Editing a Minibinder Against an Archaeal Flavodoxin-Like Protein

The target was a flavodoxin-like domain-containing protein from Euryarchaeota.

Target sequence: MKALVIYYSRDGHTRRVAEAISDKLACDKEEIVDTQRRSGPIGFLRSGFQVKRKSMTTLKAIESDLPVYDLVIIGTPVWAGTVSVPVRTFLHEHKELLKEVAFFSTHGGDSTQNEFIEMEAICGKEPVAIMSVTSKEAEGEEYLNSVQQFARGLKSRT

Starting binder sequence: QARVSRRQQRLYRRRARRLARERYGPVESLRVFLQFYFGDGRNVLSFLVFLKQDGRERRFAIVFDVPQ

The predicted pose of the binder on its target:
């Protein structure tokens, strides 16, 4: 099984989780780069507005050759209760190049996990598995147990 | 360590969908997402269920112990 972890991270939490998944699976990883500015109060307002309107953004070209991967694992921070705008854009633009998918998310508190409903709807593919991690868990080491379970489950499919 | 095959995952996903429909009857939509849990000789499949009925959303988990 050839896998890729592809993710967007604004504050590093999603990146930490993505890196741990990549290490446990010994697989490739790529960070989604959003070309719109999102730092500061204006960036925060833009992000919230775009989530509410289900808007898209502009991404740096994806470097990985997506069709060569049997599994693409897509990670997002949760923004306003759903998928981040950069990950929404990635899924919309690349869905036809994806085979199997899995999803993970990071969030600041209790999540309804509605981001996975939206991610599935955008790409038209049922994920083989999901994982949700709090930002607090990602700041410590608690997320590593969740990552181990997720990675073992994904490996067991081969 | 125990493994859960693609076939077993599909069977338990189908069972989770069936149990949800039996409990609530006809629904407008039903989405089911698998989460893995492994430990001390147990394989646990947890399915996070989202269903919509009469415009109202419900969320719950259906959990299976899968024999080794």
């Amino acid at each position: 099984m050839k896998a890729l972890v592809i993710y967007y991270s604004r504050d590093g939490h999603t990146r930490r989780v993505a890196e741990a998944i990549s290490d446990k699976l010994a697989c490739d990883k790529e960070e989604i780069v959003d070309t719109q500015r999102r730092s500061g109060p204006i960036g925060f307002l833009r992000s919230g507005f775009q989530v509410k309107r289900k808007s898209m953004t502009t991404l740096k070209a994806i470097e990985s050759d997506l069709p060569v991967y049997d599994l693409v694992i897509i990670g997002t921070p949760v923004w306003a209760g759903t998928v981040s705008v950069p990950v929404r854009t990635f899924l919309h633009e690349h869905k036809e190049l994806l085979k199997e998918v899995a999803f993970f998310s990071t969030h600041g508190g209790d999540s309804t996990q509605n981001e996975f409903i939206e991610m599935e709807a955008i790409c038209g593919k049922e994920p083989v598995a999901i994982m949700s991690v709090t930002s607090k868990e990602a700041e410590g080491e608690e997320y590593l147990n969740s990552v181990q379970q997720f990675a073992r489950g994904l490996k067991s499919r081969t | 360590q125990a493994r859960v095959s693609r076939r077993q995952q599909r069977l338990y996903r189908r069972r989770a969908r069936r149990l949800a429909r039996e409990r609530y009857g006809p629904v407008e939509s039903l989405r089911v997402f698998l989460q893995f849990y492994f430990g001390d000789g147990r394989n646990v499949l947890s399915f996070l269920v989202f269903l919509k009925q009469d415009g109202r959303e419900r969320r719950f988990a259906i959990v299976f112990d899968v024999p080794q």

Every structure here, and every gain, loss or tie in binding, was computed rather than measured.

The first step, Arg59Pro, replaced an arginine in the binder's third strand that lay against target Thr112 and hydrogen-bonded to Asn114. Predicted binding was far weaker than for the starting design, and no reliable pose emerged. Proline cannot donate a hydrogen bond and fits poorly in strands, so both contact and fold may have suffered.

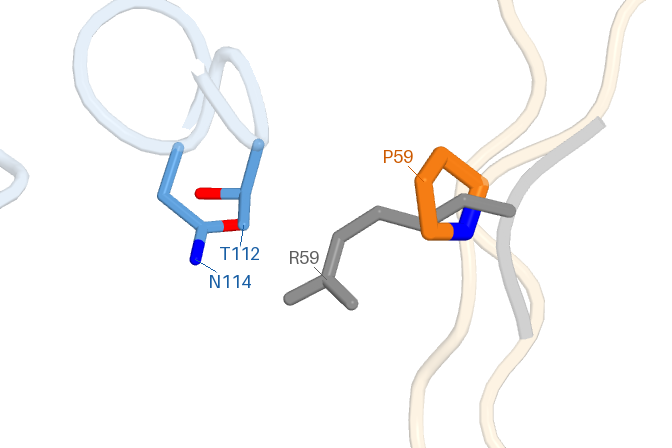
Arg59Pro near target Thr112 and Asn114, laid onto the earlier pose, with the old side chain gray, the new orange and target residues blue. Each close-up shows one of several predicted models, with close polar atoms joined by dashes; the text counts only contacts that most of the models share.

Gln9Tyr changed a residue in the binder's first helix that hydrogen-bonded to target Arg157. This variant was a much poorer predicted binder and could not be placed with confidence. A rigid ring probably could not reproduce the flexible amide's bond.

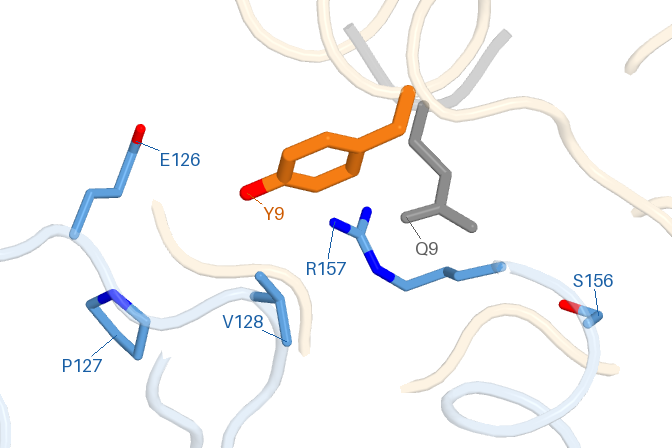
Gln9Tyr with target Glu126, Pro127, Val128, Ser156 and Arg157.

Phe36Leu altered a binder loop residue resting on target Ala129 and Gly153. The predicted effect was negative. Leucine only grazed Gln149, suggesting that these small target residues leave a surface better covered by a broad ring.

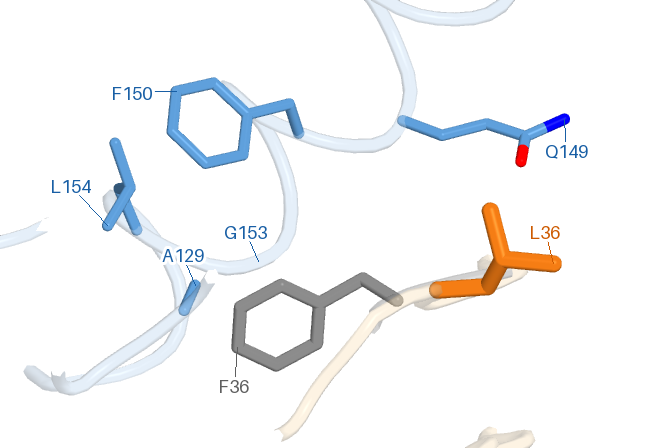
Phe36Leu with target Ala129, Gln149, Phe150, Gly153 and Leu154.

Val4Ala shortened a binder loop residue that just brushed target Ser156. Predicted binding was stronger, and this design became the current lead. Ala4 made a backbone hydrogen bond to Ser156, perhaps because the smaller side chain allowed a closer approach. Binder Gln9 now leaned on target Arg157 and binder Phe36 reached target Phe150, although binder Phe33 lost contact with target Glu120.

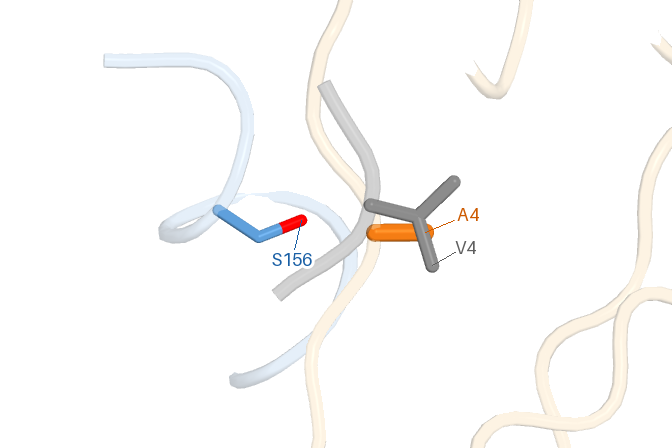
Val4Ala beside target Ser156.

Gln35Tyr enlarged a binder loop residue lying against target Ile130. Predicted binding fell far below that of the current lead. Tyrosine still touched Ile130, but binder Phe38 left target Arg152 and Gly153, so the added bulk may have displaced the loop.

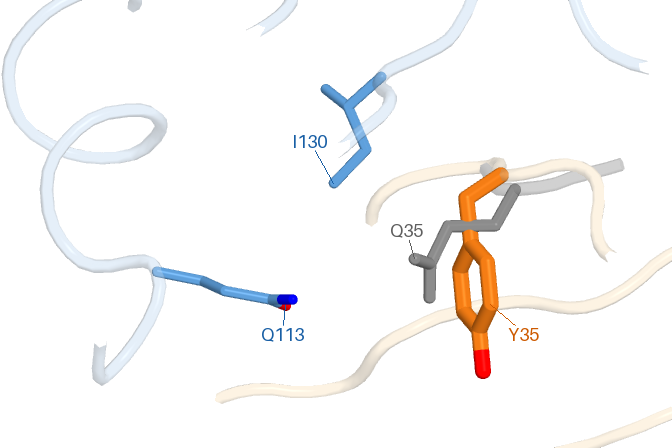
Gln35Tyr with target Gln113 and Ile130.

The next step combined Arg3Met and Arg17Gln. Binder Arg3, in a loop, skimmed target Ser156, while Arg17, in the first helix, formed a salt bridge with target Glu126. The pair gave a poorer predicted binder. Met3 settled against target Arg152 and Ser156, Gln17 found no steady partner, and binder Phe38 lost Arg152. The missing salt bridge is a plausible cause, but neither edit was tested alone.

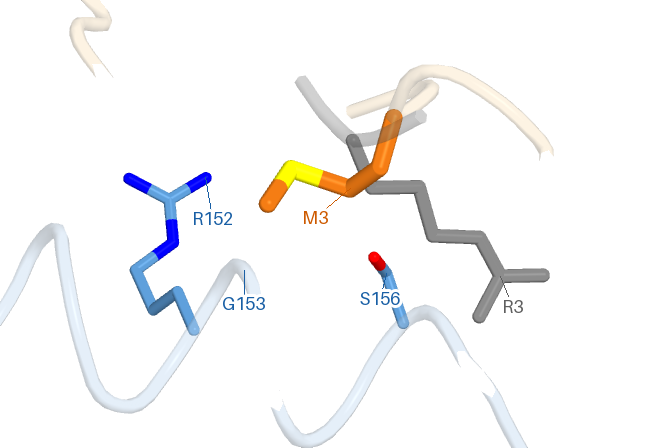
Arg3Met with target Arg152, Gly153 and Ser156.

Phe36Leu was then tried in the current lead, where the ring covered target Ala129, Phe150 and Gly153. Here the predicted effect was strongly negative. Leucine kept Ala129 and Gly153 but missed Phe150, and binder Phe38 slipped off target Arg152 and Gly153. The ring seemed to help seat the surrounding loop.

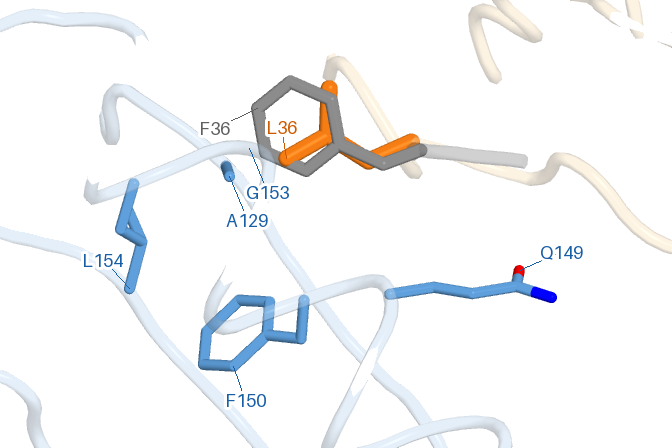
Phe36Leu with target Ala129, Gln149, Phe150, Gly153 and Leu154.

Arg13Val replaced an arginine in the binder's first helix that lay along target Glu126, formed a salt bridge with it and hydrogen-bonded to the backbone of Val128. Predicted binding was much weaker, with no dependable pose. Short, uncharged valine could supply neither polar interaction and is also less suited to a helix, which probably explains the loss.

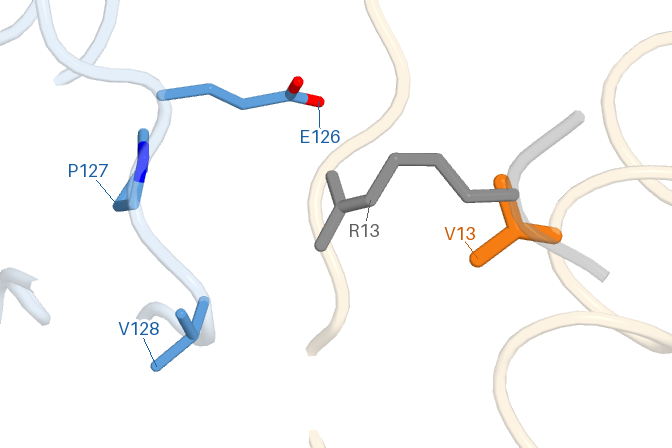
Arg13Val with target Glu126, Pro127 and Val128.

Arg6Tyr changed another arginine of that helix. It formed a salt bridge with target Glu100 and, despite their like charges, rested against target Arg157 and hydrogen-bonded to its backbone. The variant was a poorer predicted binder. Tyrosine kept only the packing on Arg157, and binder Gln9 also lost its hold on that residue. The lost polar bonds apparently outweighed any relief from charge repulsion.

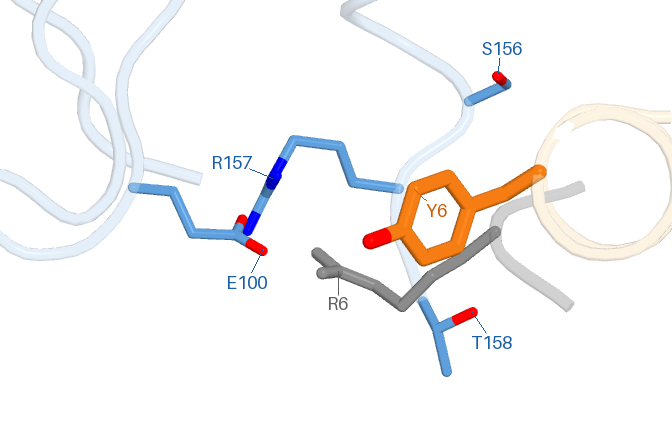
Arg6Tyr with target Glu100, Ser156, Arg157 and Thr158.

Arg31Ala trimmed a residue in the binder's first strand that, in the current lead, scarcely reached target Glu120. The predicted effect was large and negative. Alanine grazed target Ile117, and binder Gln9 stopped packing on target Arg157. These small shifts do not explain the drop, though Arg31 had formed a salt bridge with Glu120 in the starting design, so its charge may have mattered.

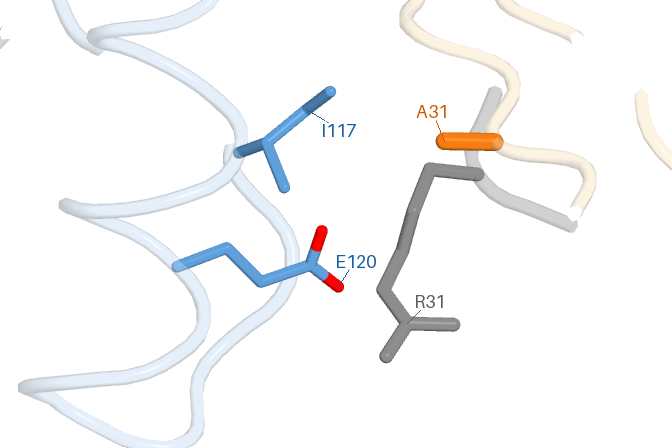
Arg31Ala with target Ile117 and Glu120.

Gln9Lys and Phe50Ile came together. Binder Gln9 hydrogen-bonded to target Ser156 and Arg157 and lay against the latter, while Phe50, in the second strand, covered target Gln113 and Ile117. Predicted binding was far weaker, and the pose became uncertain. Lysine may have been repelled by Arg157, and isoleucine may have covered less surface, but their effects could not be separated.

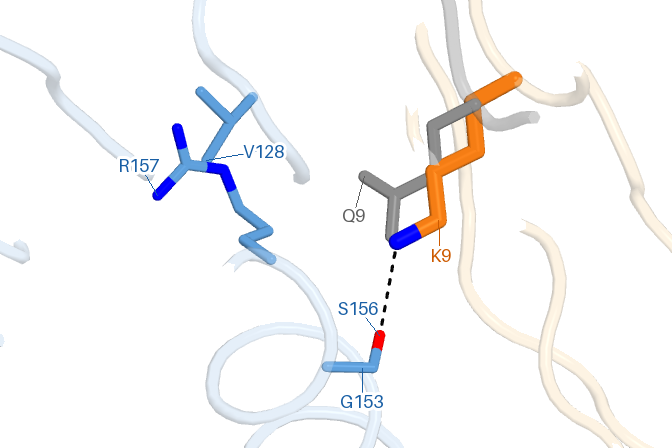
Gln9Lys with target Val128, Gly153, Ser156 and Arg157.

Another step paired Phe33Gly with Phe50Leu. Binder Phe33, in the first strand, sat on a hydrophobic patch of target Phe116, Ile117, Pro127 and Ile130, with Phe50 nearby on Gln113 and Ile117. The result was a far poorer predicted binder with no trustworthy pose. Removing both rings presumably left much of the patch uncovered.

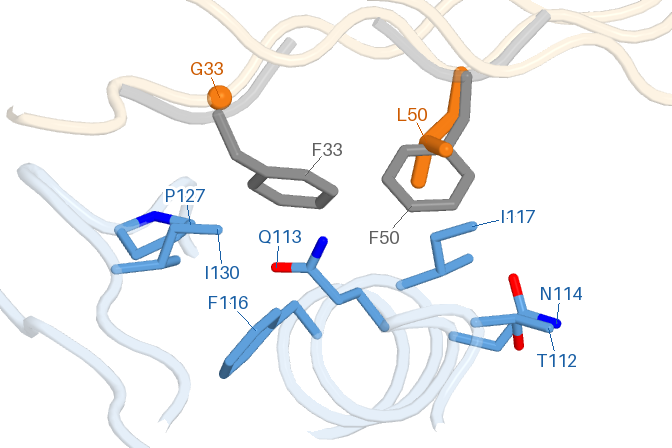
Phe33Gly and Phe50Leu, laid onto the earlier pose, with target Thr112, Gln113, Asn114, Phe116, Ile117, Pro127 and Ile130.

Phe50Leu was next made alone, again removing the ring from target Gln113 and Ile117. Predicted binding was weaker. Leucine held only Ile117, probably for lack of reach. Binder Gln9 and Arg59 lost hydrogen bonds to target Ser156 and Thr112, respectively, and binder Phe36 left target Phe150. This milder decline implied that Phe33Gly had added substantially to the preceding loss.

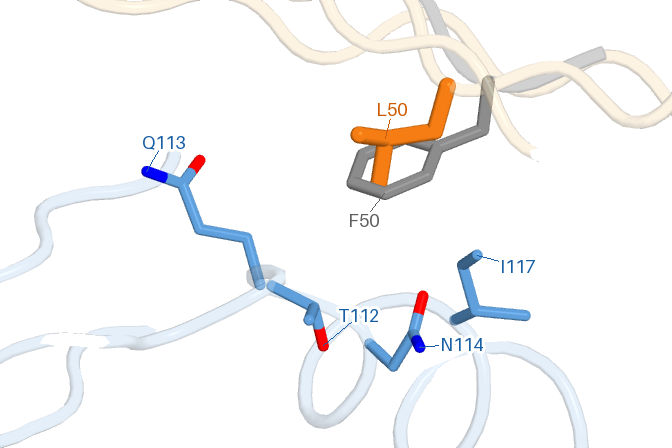
Phe50Leu with target Thr112, Gln113, Asn114 and Ile117.

Phe33Tyr added a hydroxyl to the binder ring lying on target Phe116, Ile117, Pro127 and Ile130. This was a better predicted binder and became the current lead, retaining Ala4. Tyrosine preserved the packing and hydrogen-bonded to target Glu120. It likely suited a hydrophobic patch with an acidic rim.

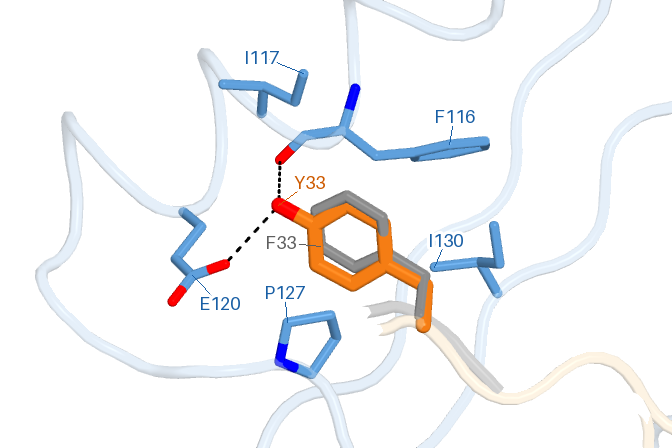
Phe33Tyr with target Phe116, Ile117, Glu120, Pro127 and Ile130.

Arg42Pro altered a binder loop residue with no persistent target contact. Predicted binding weakened sharply. Proline also stayed clear of the target, while binder Arg3 gained a contact with target Arg152. The contacts do not account for the result, although proline may have distorted the loop.

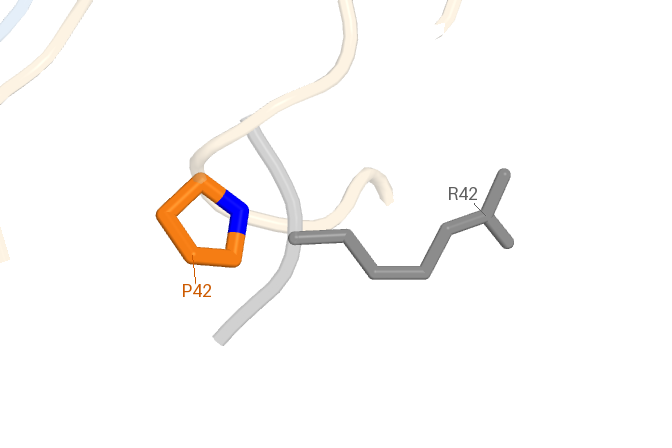
Arg42Pro, with the old binder laid onto the new pose and no target residue close enough to draw.

Ala2Lys was combined with Tyr33Gln. Binder Ala2, in a loop, made a backbone hydrogen bond to target Arg152, and Tyr33 covered the hydrophobic patch while bonding to target Glu120. The predicted effect was strongly negative, leaving no credible pose. Loss of the ring would fit the earlier results at position 33, but lysine near Arg152 could also have contributed.

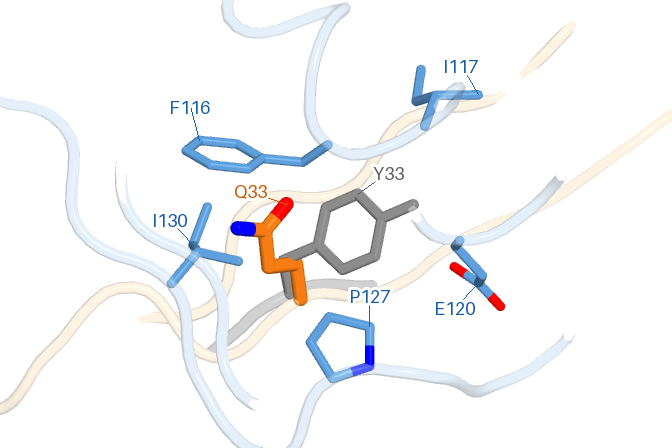
Tyr33Gln, laid onto the earlier pose, with target Phe116, Ile117, Glu120, Pro127 and Ile130.

Phe36Tyr and Tyr37Gly changed adjacent residues of a binder loop. Phe36 touched target Ala129, Gln149, Phe150, Gly153 and Leu154, whereas Tyr37 only brushed Gln149. Predicted binding was stronger, and both edits entered the current lead. Tyr36 kept the ring's contacts except Leu154 and gained a backbone-to-backbone hydrogen bond with target Ile130, and the Gly37 backbone bonded to target Ser146. Binder Phe38 stopped packing on Gln149, and binder Arg3 approached the like charge of target Arg152. Glycine's flexibility may have let the loop settle, but neither edit could be credited alone.

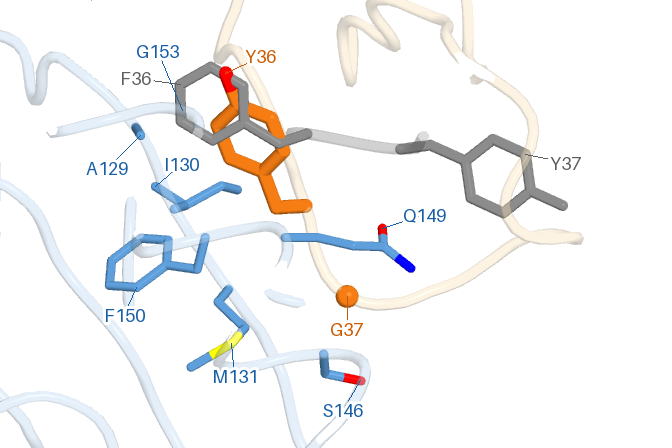
Phe36Tyr and Tyr37Gly with target Ala129, Ile130, Met131, Ser146, Gln149, Phe150 and Gly153.

Phe38Val shrank the next binder residue in that loop, which by then only skimmed target Ser146 and Gln149. Predicted binding was essentially unchanged, and the edit was not kept. Valine still grazed Gln149, suggesting that the ring had been contributing little in this design.

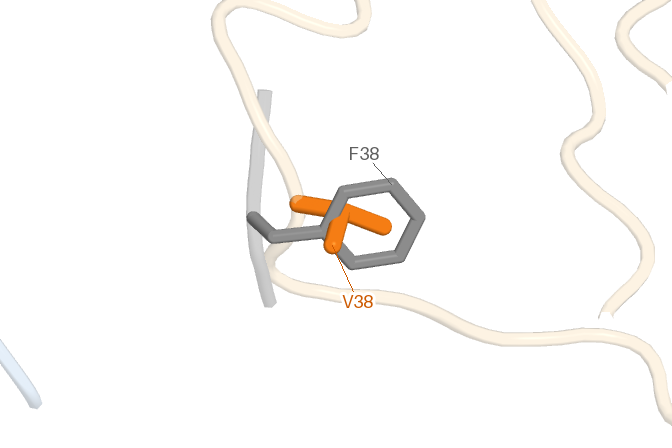
Phe38Val, with no target residue close enough to draw.

The best design overall carried Val4Ala, Phe33Tyr, Phe36Tyr and Tyr37Gly. It was a far better predicted binder than the starting design, with a confidently modelled interface.

Final binder sequence: QARASRRQQRLYRRRARRLARERYGPVESLRVYLQYGFGDGRNVLSFLVFLKQDGRERRFAIVFDVPQ

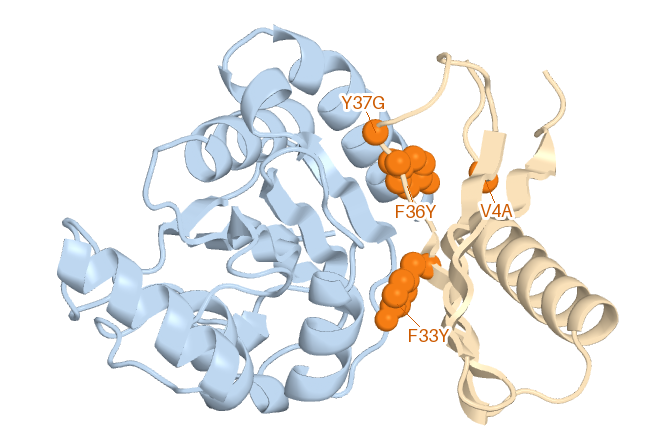
The whole final complex, with the target pale blue, the binder pale orange and side chains that differ from the start as orange spheres.

For this target, the predictions favored aromatic rings at binder positions 33, 36 and 50. Tyrosine at 33 covered target Phe116, Ile117, Pro127 and Ile130 while bonding to Glu120. The ring at 36 lay over target Ala129, Phe150 and Gly153, and the one at 50 spanned Gln113 and Ile117. Backbone bonds from binder Leu34 and Tyr36 to target Ile130 accompanied this packing.

Around that core, the predictions favored long polar side chains: binder Arg6 for target Glu100, Gln9 for Ser156 and Arg157, Arg13 and probably Arg17 for Glu126, and Arg59 for Thr112. Small residues appeared suitable where the binder backbone met a target serine, at position 4 and, alongside Tyr36, at 37. The predictions disfavored shrinking the core rings, putting tyrosine at 6, 9 or 35, and introducing proline at 42 or 59. They also favored keeping Arg31, which, like Arg42, mattered more than its contacts suggested.